The surface covered by this binder is built mostly from helices, with the edge of a strand on one side and a stretch near the chain's end on the other. It belongs to a PPOX class F420-dependent enzyme from Gammaproteobacteria. Positively charged side chains are common there, interspersed with small and greasy ones, and a single acidic residue lies within it. The binder is a nanobody, which reaches its target mainly through three loops, CDR1, CDR2 and CDR3. Everything said here about structure and binding was inferred by computation; none of it was observed in an experiment.

Target sequence: MAVLSEEILYQLLDIMPVARLGLLDGVGLPEAMPIVFARVSDGLFSPIDGKPKSSAKLARIKLIENQPKGTLLLDHYHDNWEQLWWVKMDIEATVISMEHNLWDQAVSGLRAKYPQYHSVSLFKDNPTMIGVRWTRVRWWASNELKGIKRWIETRVV
Starting nanobody sequence: DVQLVESGGGLVQPGGSLRLSCAASGDISFFLRMGWYRQAPGKQRELVATIWAGASKIYADSVKGRFTISRDNAKNTVYLQMNSLRPEDTAVYYCNALEYKFGGLFKNYWGQGTLVTVSS

The predicted pose of the binder on its target:
């Protein structure tokens, strides 16, 4: 089995617009949610608060405080199934504030990756993000590593 | 279109230093990544250093510890500080920027290059 290199993983994390974060709730049921995120070094940062009706902010913090270990999924669907792939990561989530030493770098990354944040506020109240670190990466691609590399290459025009 | 203009190249003796600058015509806070590549005559263009919007830096093994990439968002400029220069660093150095475009696509921008010659 070929290993997904750190270089390829970082390229995916830098250009993939949305990932799916999976966490457990207080009774052990899975919760899955889409996240936007930016990579800083070997970590990912996702804003909790930047959308209307941020009452979900407290619910998300509670999920992380209950069980910080979870899963992050990146995937690509195409009608030509030879182009299919997914990357699944075992992760640990933390709630971070503006005092985190990588905060400014994360904000800069988010604004570059999602230009909408130049006009839409990242945060509506006390600025808070999810910090994500991973320990294990599993992957599959219909056309093996070349399928993932091709997807990355087709993102640059 | 964004334009990238390199400056700071020149002739320097081995062990010397140079600082390259890359001025962008637009706001570099919109770039996911900026960086420096180099191409010696008869060789393929190779990565030298990149700096990401989140401030992560990547260096080619051949320049680690000698070169430093940095950026100044207020001046829309990226720098490459080159210390302890060697004859094998002789090349045309190109600035590069990666920008997110509509539809989930990205675009590379390249400067015209600046020549660095390291010779005794």
């Amino acid at each position: 089995m070929a290993v997904l290199s750190e270089e390829i993983l970082y390229q995916l994390l830098d250009i993939m617009p949305v990932a799916r974060l999976g966490l457990l709730d207080g009774v052990g049921l899975p919760e899955a949610m889409p996240i936007v995120f930016a990579r800083v070094s070997d970590g990912l940062f996702s804003p909790i608060d930047g959308k209307p009706k941020s009452s979900a902010k407290l619910a998300r913090i509670k999920l992380i405080e209950n069980q910080p270990k979870g899963t992050l999924l990146l995937d690509h669907y195409h009608d030509n199934w030879e182009q299919l792939w997914w990357v699944k990561m075992d992760i640990e989530a933390t709630v971070i504030s503006m005092e985190h030493n990588l905060w400014d770098q994360a904000v800069s990354g988010l604004r570059a990756k999602y230009p909408q944040y130049h006009s839409v506020s990242l945060f509506k109240d006390n600025p808070t993000m999810i910090g994500v670190r991973w320990t294990r990466v599993r992957w599959w691609a219909s056309n093996e590593l070349k399928g993932i590399k091709r997807w990355i290459e087709t993102r640059v025009v | 279109d964004v334009q990238l203009v390199e400056s700071g190249g020149g002739l320097v003796q081995p062990g010397g230093s140079l600082r390259l600058s890359c001025a962008a015509s637009g706001d570099i806070s919109f770039f996911l990544r900026m960086g420096w590549y180099r191409q010696a005559p008869g060789k393929q263009r190779e990565l030298v250093a990149t700096i990401w919007a989140g401030a992560s830096k990547i260096y080619a093994d051949s320049v680690k510890g000698r070169f430093t990439i940095s950026r100044d968002n207020a001046k829309n400029t990226v720098y490459l500080q080159m210390n302890s220069l060697r004859p094998e660093d002789t090349a045309v150095y190109y600035c590069n920027a990666l920008e997110y475009k509509f539809g989930g696509l990205f675009k590379n921008y390249w400067g015209q290059g600046t020549l660095v010659t390291v010779s005794s």

Residues are counted sequentially along each chain, not by an antibody numbering scheme. On the target, the helical part of the site includes Asp14, Ile15, Gln105, Ala112, Lys113, Pro115, His118 and Arg155. Arg39 and Val40 lie in a strand, while Pro17, Ser41, Val156 and Val157 lie in loops. The starting nanobody, the first reference, had no dependable modelled position on this surface, so its contacts could not be read.

The first mutant carried two edits, Phe31Ile in CDR1 and Leu105Arg in CDR3. Its predicted affinity was lower than the reference's, and neither edit was kept. One edit exchanged an aromatic ring for a smaller branched chain; the other replaced a greasy side chain with a long, positively charged one. Neither the old nor the new binder could be placed reliably, so contacts offer no explanation, and the two effects cannot be separated.

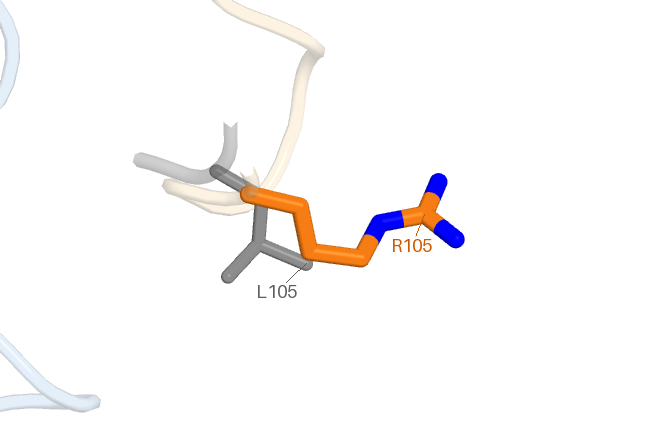
Close-up of the binder edit Leu105Arg, with the old binder laid onto the new pose, the old side chain in gray and the new one in orange; target residues would be blue, but none is close enough to be drawn. Here and below, any dashes link polar atoms that lie close in one sampled model; only those that persist from model to model count as bonds in the text.

The second mutant had one edit, Phe106Asp in CDR3. Predicted affinity was again lower, and the reference stood. The edit put a small, negatively charged side chain where a large, nonpolar ring had been. That is a drastic change in character, but without a trustworthy position before or after, its effect at the interface remained unknown.

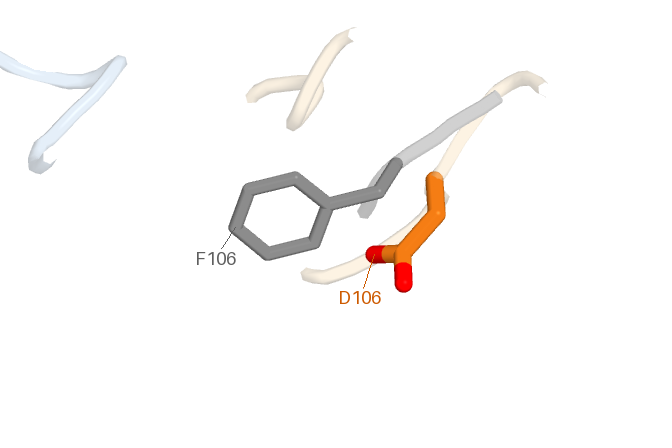
Close-up of the binder edit Phe106Asp, with the old binder laid onto the new pose and no target residue close enough to be drawn.

Phe30Met, in CDR1, was the only edit in the next mutant, and it too came out with lower predicted affinity than the reference. Methionine is greasy like phenylalanine, but flexible and without a ring. The models gave no reliable contacts for either residue, so the loss of aromaticity could not be tied to any particular target residue.

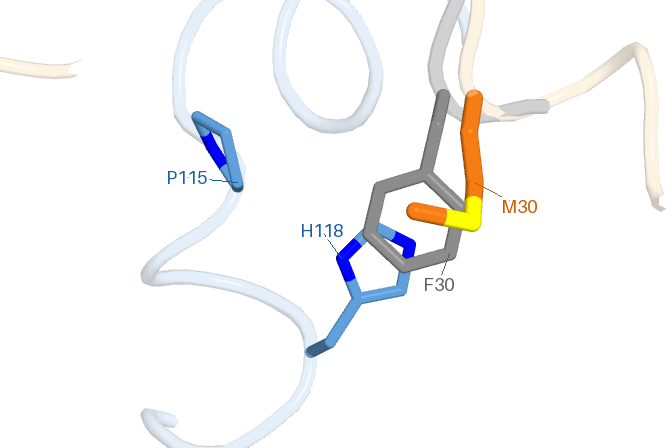
Close-up of the binder edit Phe30Met, with target residues Pro115 and His118 drawn.

A mutant with the single edit Gly54Ser, in CDR2, followed. Here predicted affinity was much higher, and the mutant became the reference. The binder now had a confident modelled position, in which Ser54 lightly touched the target's Arg39, Val40, Gln105 and Gly109. Serine adds only a small polar group to glycine's bare backbone, and may have suited this tight, partly polar spot. Such light contacts hardly account for so large a gain by themselves.

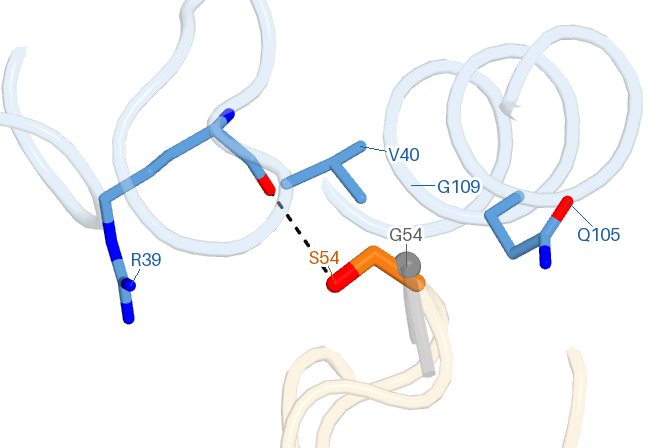
Close-up of the binder edit Gly54Ser beside target residues Arg39, Val40, Gln105 and Gly109.

With Ser54 in place, a mutant combined Ser29Glu in CDR1 with Leu105Arg in CDR3. Predicted affinity was much lower, so both edits were dropped. In the reference, Ser29 hydrogen-bonded to the target's His118, and Leu105 lay against Arg155 and Val157. Neither contact could be read with confidence in the mutant. Arginine at 105 would bring a positive charge towards Arg155, which is also positive, and this repulsion may have contributed. The share owed to Ser29Glu is unknown.

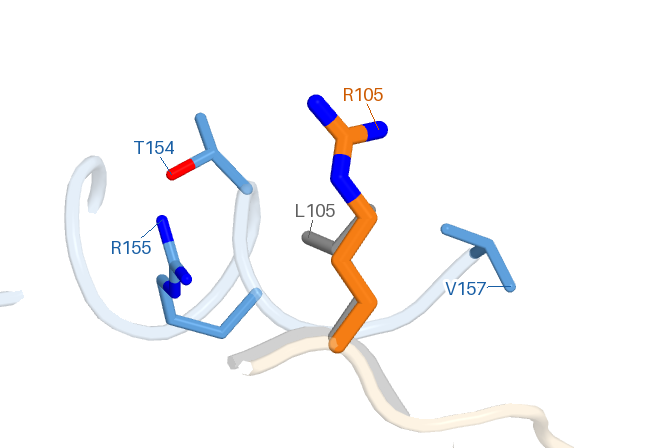
Close-up of the binder edit Leu105Arg near target residues Thr154, Arg155 and Val157.

The edits Phe30Tyr, in CDR1, and Tyr100Lys, in CDR3, were then made together. Predicted affinity was higher, and both were carried forward into a new reference. Residue 30 rested on the target's Pro115 and His118 before and after, and residue 100 kept its contact with Pro115. Elsewhere, Leu32 and Trp52 lost contacts with Asp14, and Asn108 lost one with Val156. The listed contacts therefore do not explain the gain, nor do they show which edit brought it. What they do show is that tyrosine at 30 and lysine at 100 could occupy these places.

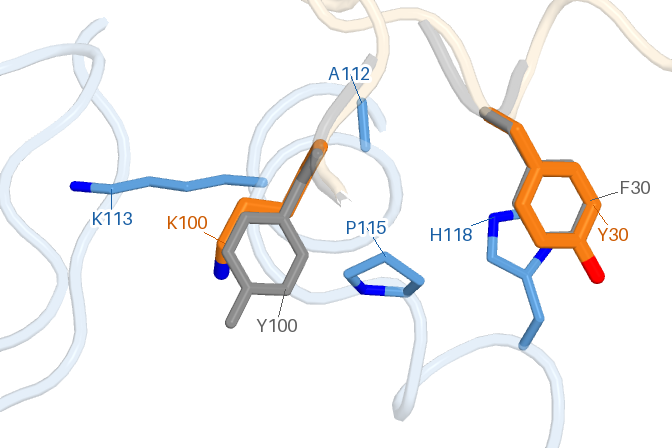
Close-up of the binder edits Phe30Tyr and Tyr100Lys near target residues Ala112, Lys113, Pro115 and His118.

Next, Phe31Met in CDR1 was paired with Ser54Tyr in CDR2. The mutant's predicted affinity was much lower, and the reference was unchanged. Phe31 had only grazed Ala112, while Ser54 had made its light contacts with Arg39, Val40, Gln105 and Gly109. The mutant had no reliable position at either residue. Tyrosine is far bulkier than serine and may have been too large for the space at 54, although the change at 31 could also have mattered.

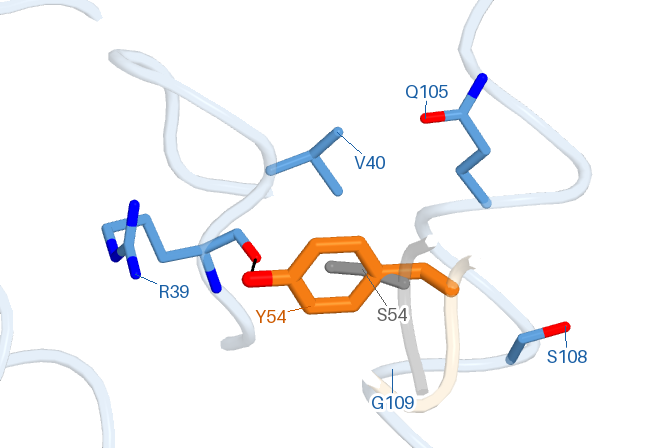
Close-up of the binder edit Ser54Tyr near target residues Arg39, Val40, Gln105, Ser108 and Gly109.

Two CDR1 edits, Ser29Thr and Leu32Asn, made up another mutant. Its predicted affinity was much lower than the reference's, and neither was retained. Ser29 had lightly touched Ala112 and His118, and Leu32 had rested on Ala112 and Lys113. Both sets of contacts became unreadable. Asparagine is polar where leucine is greasy, so it was probably a poorer partner for Ala112. The threonine edit, which adds a little bulk, was not tested separately.

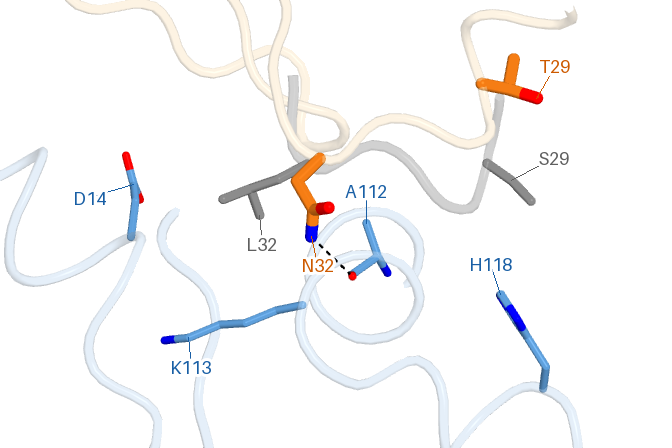
Close-up of the binder edits Leu32Asn and Ser29Thr near target residues Asp14, Ala112, Lys113 and His118.

Ser29Leu in CDR1 and Lys100His in CDR3 were tried together. Predicted affinity was much lower, and the reference stayed in place. Ser29's light contacts with Ala112 and His118, and Lys100's contact with Pro115, were not recovered in any dependable form. One edit replaced a small polar side chain with a greasy one; the other shortened a long, flexible chain and gave it a ring. Either could have done the harm.

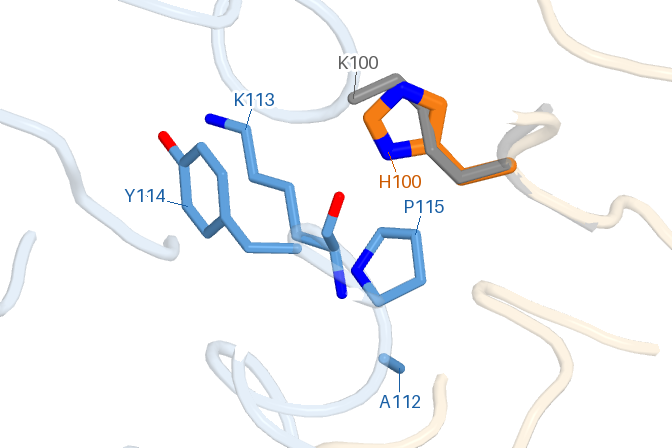
Close-up of the binder edit Lys100His near target residues Ala112, Lys113, Tyr114 and Pro115.

A mutant with only Leu105Phe, in CDR3, isolated a change of shape at that position. It had much lower predicted affinity and was set aside. Phenylalanine still lay against Arg155 and Val157, as leucine had, and the binder's Phe102 even gained a contact with Gln116. The contact list thus misses the cause. The larger, flat ring may simply have fitted less well than leucine's compact chain.

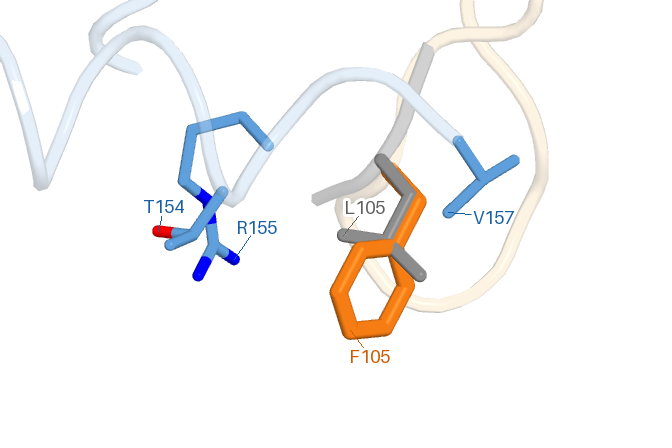
Close-up of the binder edit Leu105Phe near target residues Thr154, Arg155 and Val157.

Ser29Pro, in CDR1, was likewise tested alone. Predicted affinity was much lower than the reference's, and serine was kept. Its light contacts with Ala112 and His118 gave way to an unreliable position. Proline has no polar side-chain group and stiffens the backbone, either of which may have disturbed this part of the loop.

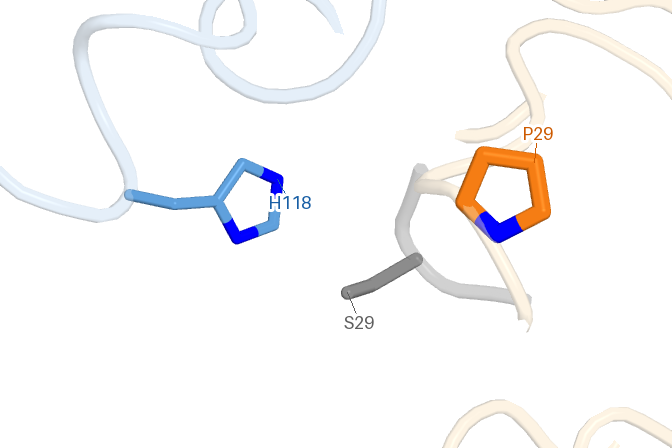
Close-up of the binder edit Ser29Pro, with the variant laid onto the earlier design's pose and target residue His118 drawn.

The following mutant joined Ser29Phe in CDR1 to Phe106Leu in CDR3. Predicted affinity was much lower, and both edits were abandoned. In the reference, Phe106 lay against Ile15, Arg155 and Val156, while its backbone hydrogen-bonded with the backbones of Arg155 and Val157. None of this could be read reliably in the mutant. Leucine is greasy but lacks an aromatic ring, so it may have filled the place less well; the bulky change at 29 prevents a firm conclusion.

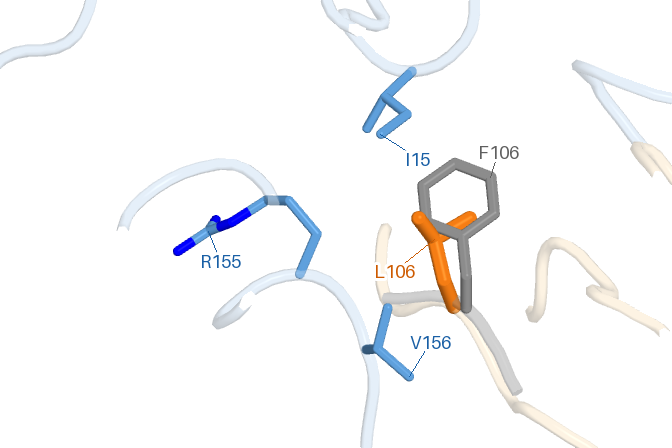
Close-up of the binder edit Phe106Leu near target residues Ile15, Arg155 and Val156.

Trp52Tyr in CDR2 was combined with Gly104Asn in CDR3. Predicted affinity was higher, and the mutant, with both edits, became the reference. Trp52 had rested on Asp14, whereas Tyr52 only brushed Asp14 and Arg39. Gly104 had grazed Arg155, whereas Asn104 settled against Pro17. The binder's Ser56 also gained a hydrogen bond to Ser41. The contacts gained at 104 and 56 may have outweighed the looser one at 52, but the edits' separate contributions are unknown.

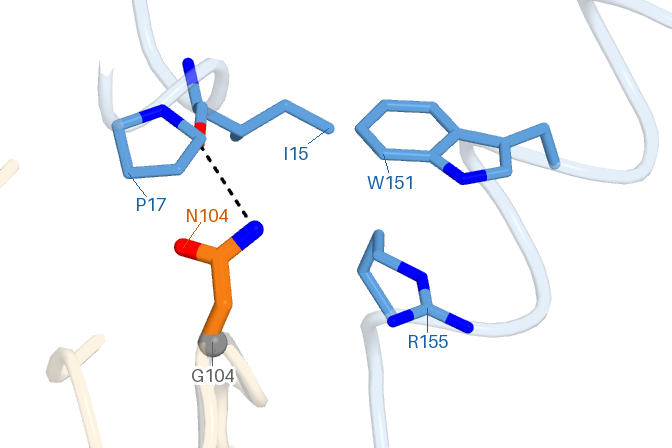
Close-up of the binder edit Gly104Asn near target residues Ile15, Pro17, Trp151 and Arg155.

Tyr52Pro in CDR2 and Lys100Asn in CDR3 came next. The result was much lower predicted affinity, and the reference was retained. Pro52 kept no lasting contact with the target, where Tyr52 had touched Asp14 and Arg39. Asn100 still lay on Pro115 and gained a hydrogen bond from its side chain to the backbone of Lys113. Asn108 also gained a backbone hydrogen bond with Val157. Extra hydrogen bonds therefore did not guarantee a better prediction. Proline's rigidity may have hurt CDR2, but the loss of lysine cannot be ruled out.

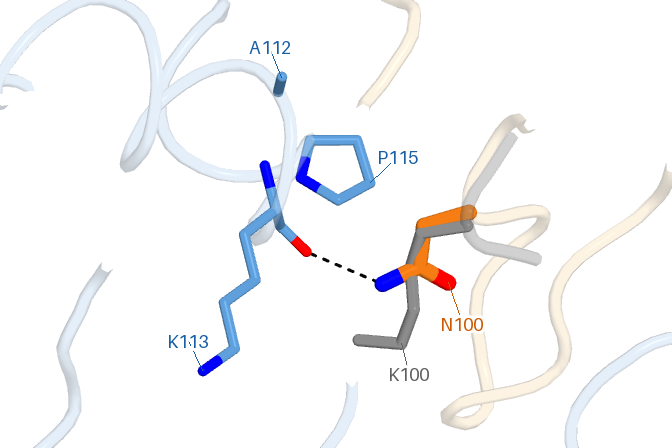
Close-up of the binder edit Lys100Asn near target residues Ala112, Lys113 and Pro115.

Another pair was Tyr30Gly in CDR1 and Phe106Tyr in CDR3. Predicted affinity was much lower, so the reference kept its tyrosine and phenylalanine. Tyr106 preserved all of Phe106's contacts and added a side-chain hydrogen bond to the backbone of Ile15. Gly30, however, lost the contacts with Pro115 and His118 and only grazed Ala112. Ser29's hydrogen bond to His118 and Leu32's contact with Ala112 disappeared too, despite gains at Tyr52 and Leu98. The loss of the large side chain at 30 is a plausible cause, though Phe106Tyr was never tested alone.

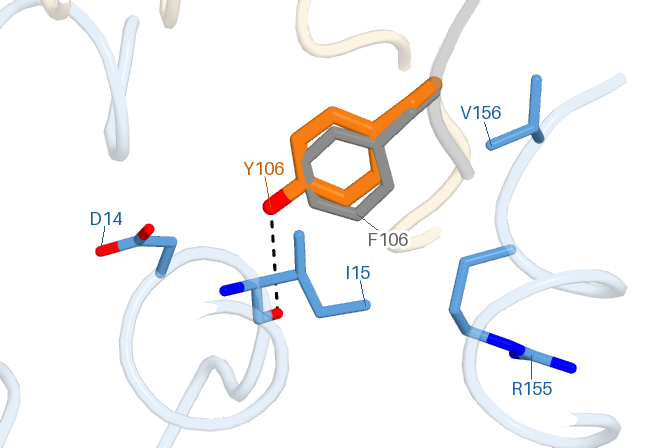
Close-up of the binder edit Phe106Tyr near target residues Asp14, Ile15, Arg155 and Val156.

Both edits in the next mutant were in CDR2: Tyr52Ser and Ser54Arg. It too had much lower predicted affinity, and neither was adopted. By this stage Ser54 rested on Val40 and Gln105, and Tyr52 lightly touched Asp14 and Arg39. The mutant's contacts could not be read with confidence. Arginine is much larger than serine and may have crowded the spot at 54. Losing the tyrosine ring at 52 may also have mattered.

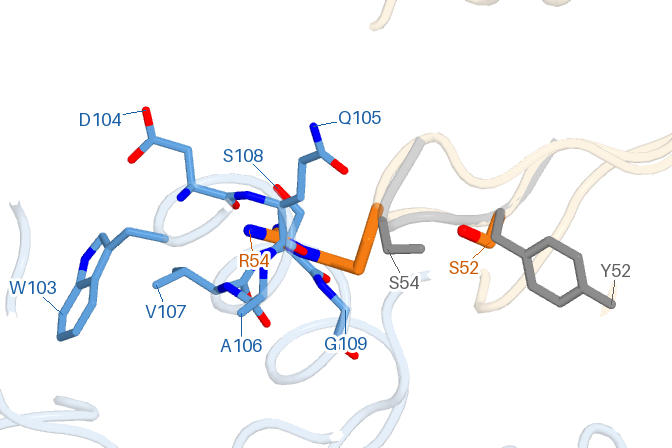
Close-up of the binder edits Ser54Arg and Tyr52Ser, with the variant laid onto the earlier design's pose near target residues Trp103, Gln105 and Gly109.

Tyr30Phe in CDR1 was then paired with Asn104Arg in CDR3. Predicted affinity was lower, and the reference did not change. Phe30 still lay against Pro115 and His118, Arg104 still lay against Pro17, and Leu98 gained a contact with Val156. The contacts do not explain the decline. An added positive charge on a surface already rich in them may have been unfavorable, but the loss of tyrosine's polar group is an equally open possibility.

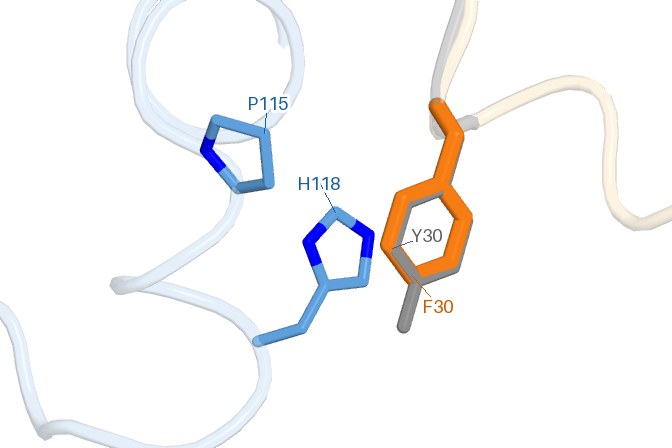
Close-up of the binder edit Tyr30Phe near target residues Pro115 and His118.

A further mutant held Leu32Ile in CDR1 and Ser54Lys in CDR2. Its predicted affinity was much lower, and the reference was kept. Leu32's contact with Ala112 and Ser54's contacts with Val40 and Gln105 both became unreliable. Lysine, like the other large replacements tried at 54, may have been too bulky there. Isoleucine is close to leucine in size and greasiness, but its part in the loss was not isolated.

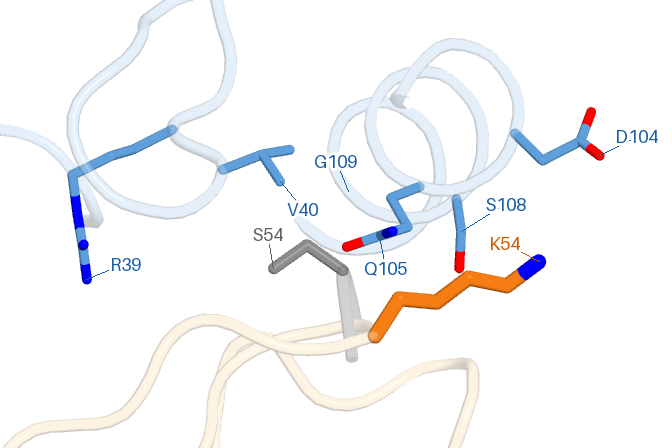
Close-up of the binder edit Ser54Lys near target residues Arg39, Val40, Asp104, Gln105, Ser108 and Gly109.

The best design overall was therefore the reference carrying Gly54Ser, Phe30Tyr, Tyr100Lys, Trp52Tyr and Gly104Asn. Its predicted affinity was much higher than the starting nanobody's, and its modelled interface was confident.

Final nanobody sequence: DVQLVESGGGLVQPGGSLRLSCAASGDISYFLRMGWYRQAPGKQRELVATIYASASKIYADSVKGRFTISRDNAKNTVYLQMNSLRPEDTAVYYCNALEKKFGNLFKNYWGQGTLVTVSS

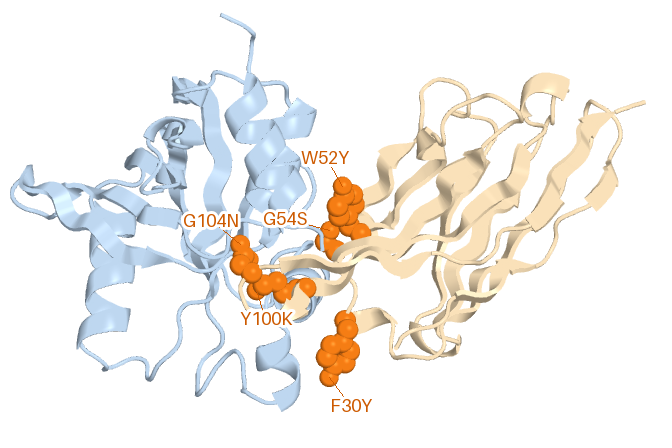
The whole final complex, with the target in pale blue, the binder in pale orange and the side chains that differ from the start shown as orange spheres.

For this target, the predictions favored a small polar serine at binder position 54, against Val40 and Gln105. Glycine there did worse in a direct comparison, and every mutant with tyrosine, arginine or lysine there fared badly, though always alongside another edit. At 105 they favored leucine against Arg155 and Val157: phenylalanine alone was much worse, and both mutants with arginine also lost ground. Serine was favored at 29, near His118. Proline alone was harmful there, and no mutant with a larger side chain at that position did well.

The remaining lessons are less certain. A large aromatic side chain at 30 suited Pro115 and His118, with tyrosine present in the best design, but its advantage over phenylalanine was never isolated. Phenylalanine at 106 combined greasy contacts with backbone hydrogen bonds, and aspartate alone was worse even before a reliable position existed. Leucine at 32 was favored beside Ala112, while lysine at 100, tyrosine at 52 and asparagine at 104 were supported only as parts of pairs. The predictions advise against bulk at 54, positive charge at 105 and proline at 29. They also warn against judging a design by its contacts alone, since several mutants kept or gained contacts and still had lower predicted affinity.